# Side-chain swaps in a nanobody against Drosophila phosphomevalonate kinase

Target, phosphomevalonate kinase from Drosophila melanogaster: MMKIVLISGKRKCGKDYISERLQRRLGSRSCIVRISEPIKSEWARKLQLDLDALLGDGPYKEKYRRDMIVWSDEVRAQDYGYFCRVAMEEALSRQQTPYILVSDVRRKNDIRWFRETYGPERVITLRLTSRPETRSARGWTFTAGIDDVPSECDLDDLADGFDVVLANDEELDQEAIDILLDRLQLQYR

Starting nanobody: QLQLVESGGGLVQAGGSMRLSCAASRNIFLLGMGWHRQAPGKQRELVAKIFFFFTTYADSVKGRFTISRDNTKNTVYLQMNSLKVEDTAVYYCAASGIILRDTYWGQGTQVTVSS

The site is mostly helical, with hydrophobic target residues W43, L47, V70, W71, V75 and Y82 among polar ones such as K46, D67 and E74. The binder meets it with F29 and L30 in CDR1, four phenylalanines at positions 51 to 54 in CDR2, and I98 and I99 in CDR3. Numbering is sequential along each chain, not an antibody scheme, and every swap is in the binder. All structures and binding changes are computed predictions, not observations.

## Trial 1: N to E at position 27, F to L at 51, F to Q at 54, I to L at 98

The binder bearing these swaps is predicted to stick worse than the starting design. Beforehand, F51 lies against target W71, E74 and V75, and F54 against V75, Q78 and D79. The variant cannot be placed reliably. Losing two rings may cost buried surface, but no swap is tested alone.

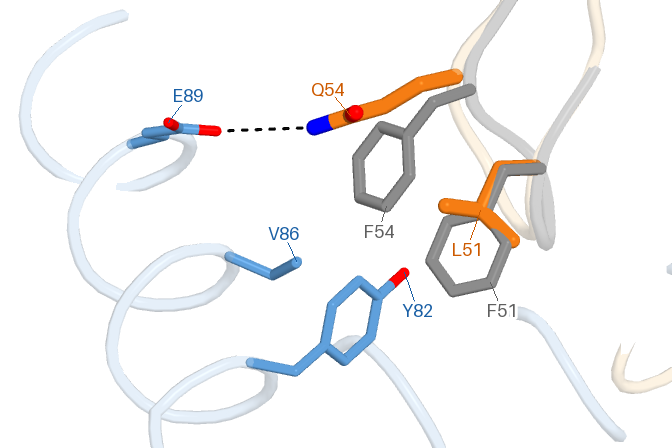
F to Q at position 54 and F to L at 51 near target Y82, V86 and E89, with the old binder overlaid on the new pose (old side chains gray, new orange, target blue). These views use one predicted model apiece and draw its polar contacts as dashes; the discussion ignores those that don't recur across predictions.

## Trial 2: F to D at position 29, F to R at 52, F to S at 54

Under these swaps, predicted affinity goes down. In the starting design, F29 touches target K46, and F52 meets W71, V75 and Y82. No dependable pose emerges, and charged or small polar groups probably cover this hydrophobic surface poorly.

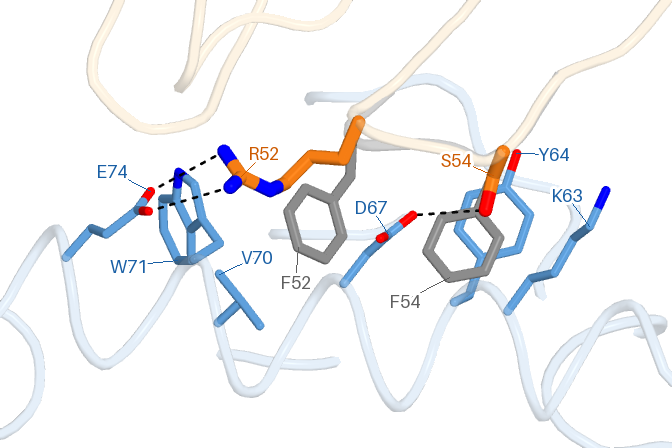
F to R at position 52 and F to S at 54 near target D67, W71 and E74, with the old binder overlaid on the new pose.

## Trial 3: F to L at position 51, F to E at 53

This pair, placed in the starting design, shifts modelled binding unfavorably. It removes the rings that meet target W71 (F51) and Y82 (F53), and the new pose is uncertain. Either the smaller leucine or the added charge could be responsible.

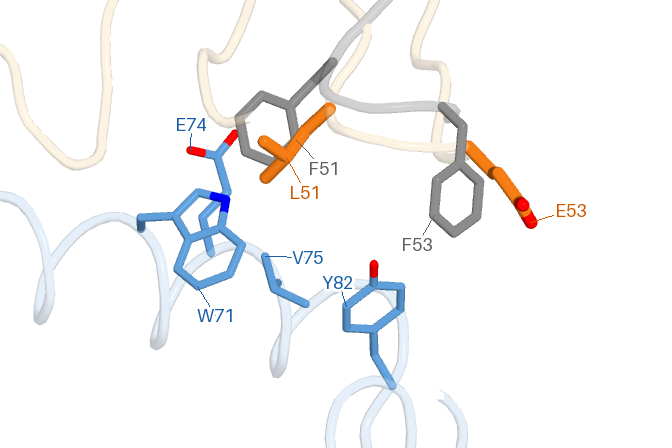
F to L at position 51 and F to E at 53, with target W71, E74, V75 and Y82.

## Trial 4: G to T at position 32, F to V at 53, I to P at 98, R to K at 101

This binder is predicted to bind far more strongly and becomes the best design so far. The pose shifts. Where I98 touched target V70 and E74, P98 rests on W71 and E74. V53 only grazes target Y82, so a ring there appears dispensable. Positions 32 and 101 make no stable contact before or after. Proline may stiffen CDR3 in a useful shape, although the gain belongs to all four swaps together.

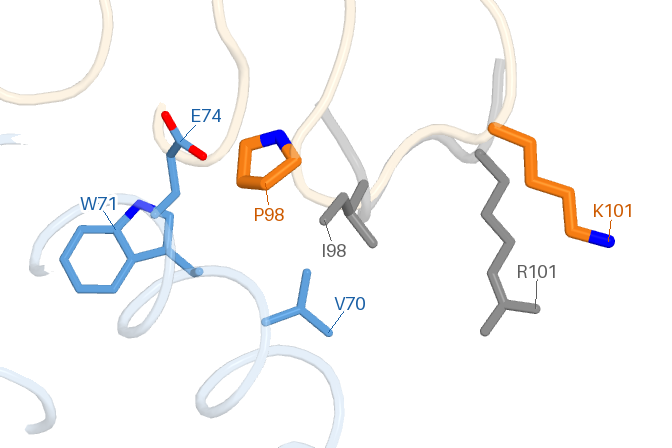
I to P at position 98 and R to K at 101, with target V70, W71 and E74.

## Trial 5: V to K at position 53, T to N at 56, I to V at 99, D to E at 102

The binder bearing these swaps is expected to stick far worse than the best design so far. Of the four old residues, only I99 has firm contacts, with target D67 and V70. Shortening it or putting a charge near target Y82 may hurt, but the new pose is too uncertain to tell.

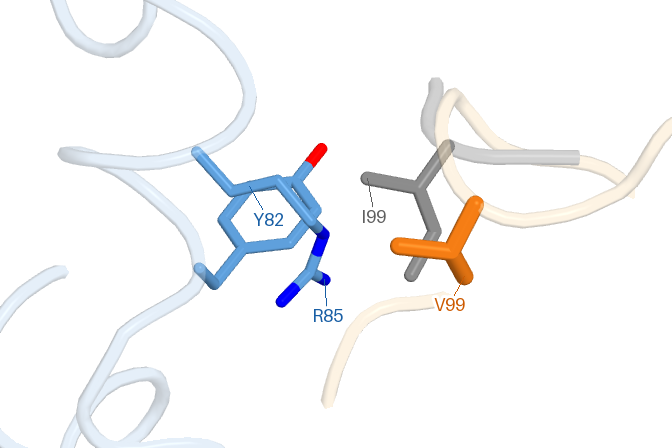
I to V at position 99 near target Y82 and R85, with the old binder overlaid on the new pose.

## Trial 6: L to Y at position 31, F to Y at 52, G to D at 97

Under these swaps, computed affinity holds about steady, and none is kept. Y52 retains the contacts of F52 with target E42, W71 and Y82 and adds a hydrogen bond to Y82, but loses V75. Positions 31 and 97 stay off the target. Elsewhere, L30 loses target L47, and P98 loses W71 and E74, so gains and losses may cancel.

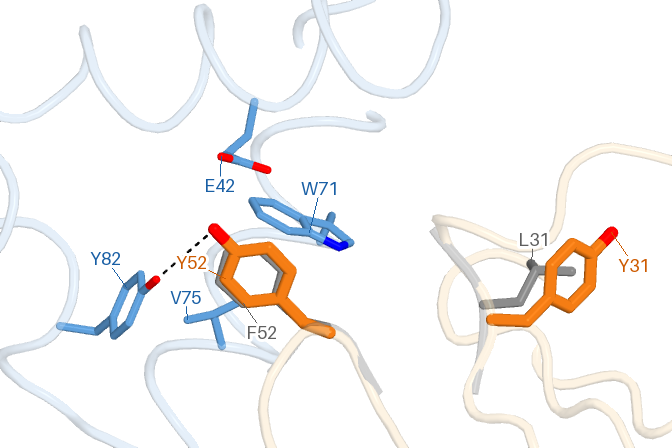
F to Y at position 52 and L to Y at 31, with target E42, W71, V75 and Y82.

## Trial 7: N to M at position 27, L to V at 30, F to Y at 51

These swaps, placed in the best design so far, weaken predicted binding sharply. M27 lacks the hydrogen bond from N27 to the target K46 backbone, and the shorter V30 no longer reaches target L47. Y51 keeps the ring's contacts and adds a hydrogen bond to the target W71 backbone, while CDR3 loses contact with W71 and D67. The new bond apparently cannot offset these losses.

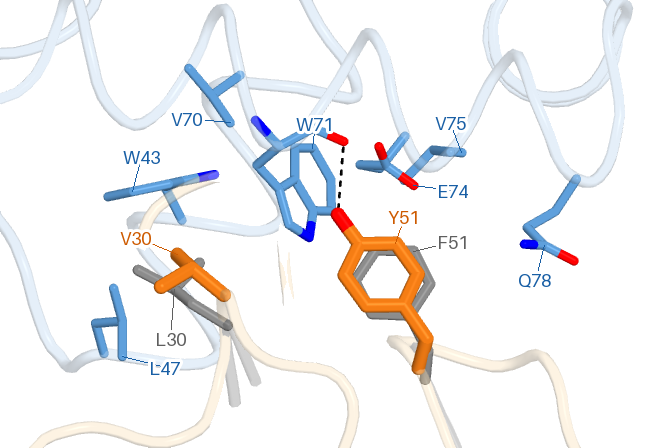
F to Y at position 51 and L to V at 30, with target W43, L47, W71, E74 and V75.

## Trial 8: T to G at position 32, P to G at 98, K to R at 101

This binder is modelled to bind more weakly. G98 trades proline's packing against target W71 and E74 for a backbone hydrogen bond to E74, and R101 newly reaches target V70. Position 32 remains out of contact, while F29 loses target L47 and W71. A more flexible CDR3 is one possible cause.

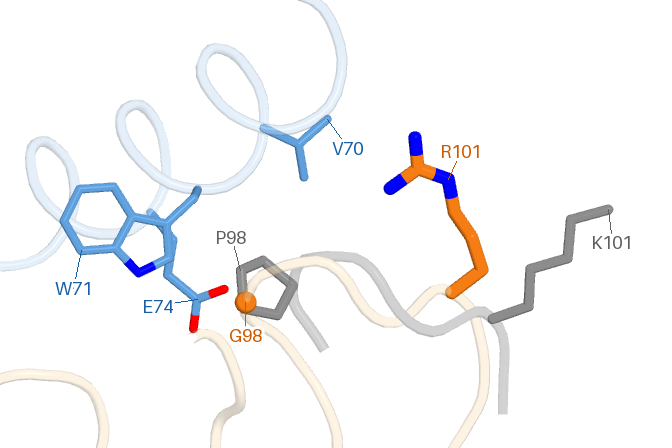
P to G at position 98 and K to R at 101, with target V70, W71 and E74.

## Trial 9: M to V at position 33, F to Y at 52, T to N at 56

The binder bearing these swaps is predicted to stick far worse. It docks differently: residue 52 leaves target E42, W71, V75 and Y82 for W43, D67 and V70, hydrogen bonding to D67. Positions 33 and 56 have no lasting contact in either pose.

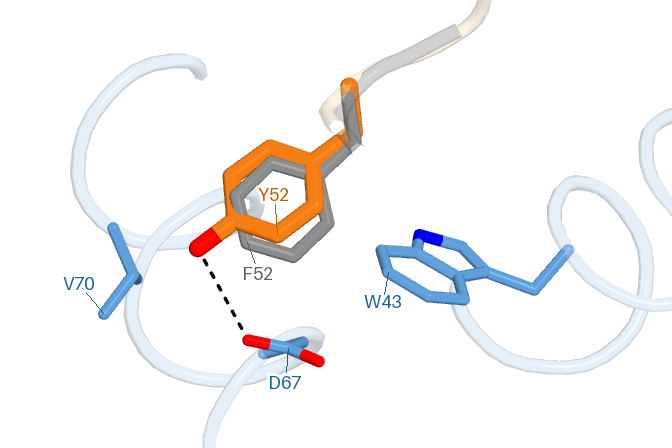
F to Y at position 52 near target W43, D67 and V70, with the old binder overlaid on the new pose.

## Trial 10: F to Y at position 52, T to N at 56

Under this pair, predicted affinity falls steeply. The pose again changes, with Y52 against target W43 and hydrogen bonded to D67, and N56 out of contact. The rearrangement therefore does not require V33.

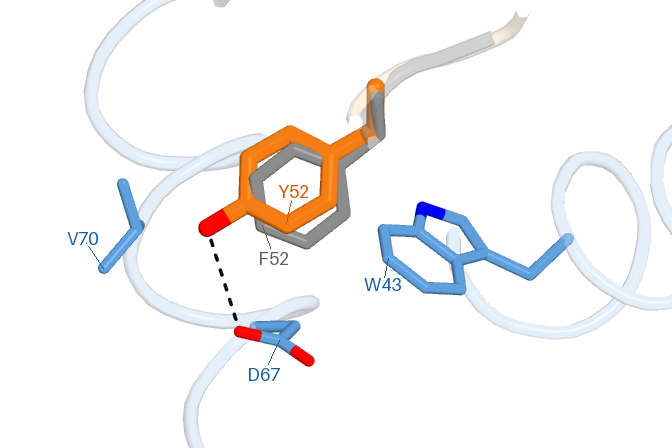
F to Y at position 52 beside target W43, D67 and V70, with the old binder superposed on the new pose.

## Trial 11: F to L at positions 51 and 52, V to I at 53, F to Y at 54

These swaps, placed in the best design so far, shift computed binding very unfavorably. They alter all three CDR2 rings, which cover target W71, V75 and their neighbors, and no trustworthy pose results. Leucine is also hydrophobic, so ring size and flatness may matter here.

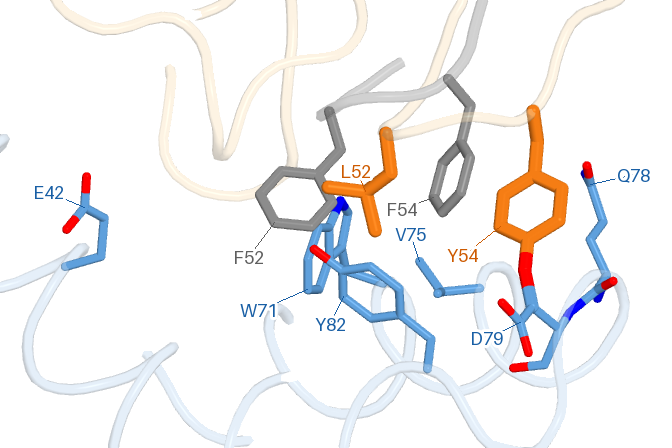
F to Y at position 54 and F to L at 52, with target W71, V75, Q78, D79 and Y82.

## Trial 12: M to V at position 33, F to Y at 52

This binder is expected to bind far more weakly. V33 makes no stable contact, and Y52 again moves to target W43, D67 and V70. Tyrosine is the only swap common to trials 9, 10 and 12, which suggests that its hydrogen bond to D67 encourages the other pose.

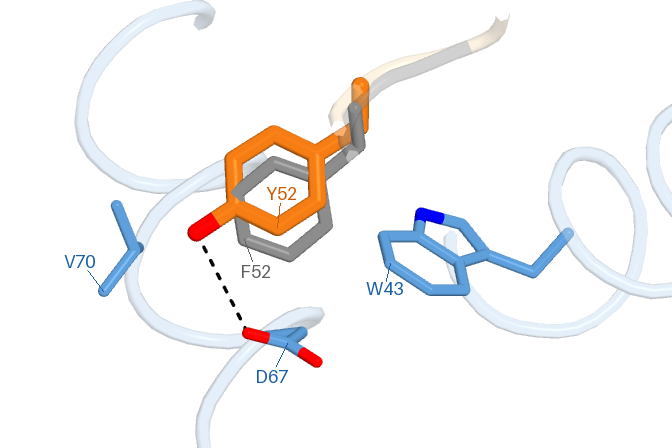
F to Y at position 52 with target W43, D67 and V70, the old binder laid over the new pose.

## Trial 13: F to Y at position 52, G to D at 97

The binder bearing this pair is predicted to stick slightly better and becomes the best design so far. Y52 keeps every contact of F52 and hydrogen bonds to target Y82. V53 also settles against Y82, while P98 loses target W71. Y52 stays at this patch only in variants carrying D97, which has no steady target contact and may act indirectly.

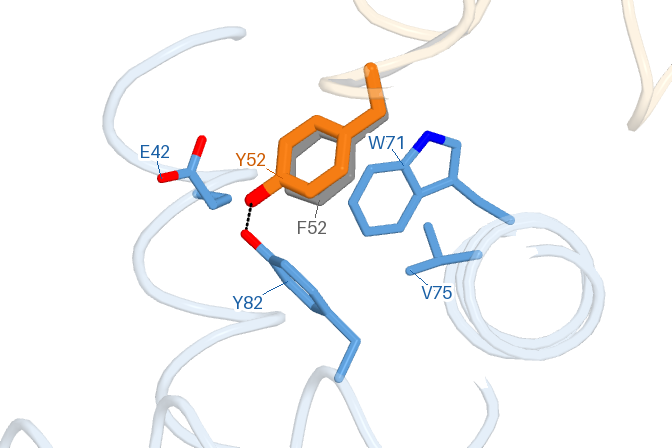
F to Y at position 52, with target E42, W71, V75 and Y82.

## Trial 14: N to M at position 27, F to Y at 51, I to L at 99

Under these swaps, modelled affinity drops greatly. They remove the amide that bonds to the target K46 backbone, add a hydroxyl near W71 and reshape the side chain on D67 and V70. The new contacts are uncertain, but M27 and Y51 also occur in trial 7, casting suspicion on one or both.

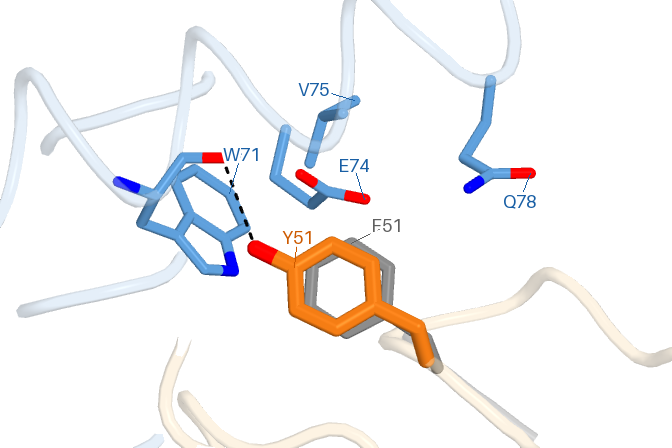
F to Y at position 51, with target W71, E74, V75 and Q78.

## Trial 15: M to V at position 33, Y to F at 52, L to S at 100

These swaps, placed in the best design so far, shift predicted binding favorably and are kept. F52 gives up the hydrogen bond to target Y82 but still lies against E42, W71, V75 and Y82. Positions 33 and 100 have no stable contact before or after, so the contacts do not explain the gain.

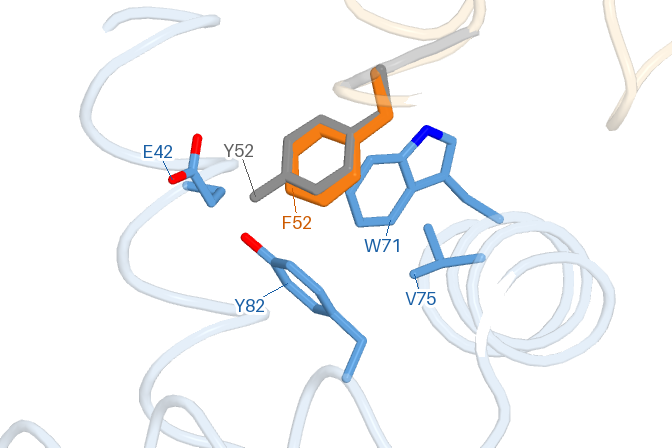
Y to F at position 52, with target E42, W71, V75 and Y82.

## The final design and what the predictions favor

The overall best design comes from trial 15: QLQLVESGGGLVQAGGSMRLSCAASRNIFLLTVGWHRQAPGKQRELVAKIFFVFTTYADSVKGRFTISRDNTKNTVYLQMNSLKVEDTAVYYCAASDPISKDTYWGQGTQVTVSS

It differs from the start by T32, V33, V53, D97, P98, S100 and K101. It is predicted to bind far better, with a confidently modelled interface.

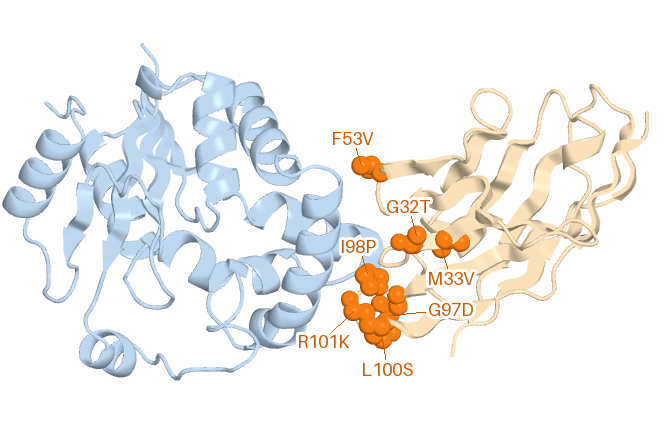
The final complex, with the target pale blue, the binder pale orange and side chains that differ from the start as orange spheres.

The predictions favor hydrophobic cover around target W71 and V75, supplied by phenylalanines at binder positions 51, 52 and 54, while valine suffices at 53. In CDR1, they favor F29 and L30 against target W43, L47 and W71, and an amide at 27 to bond with the K46 backbone. In CDR3, they favor P98 against target E74 and I99 against D67 and V70.

They disfavor designs that replace the rings at 29, 51, 52 or 54 with aliphatic or polar side chains, shorten 30 or 99, or put glycine at 98. An extra hydrogen bond is no assurance of better predicted binding: tyrosine at 51 appears only in much weaker designs, and at 52 it is tolerated only alongside D97. Because every trial combines swaps, these preferences for individual positions remain inferences.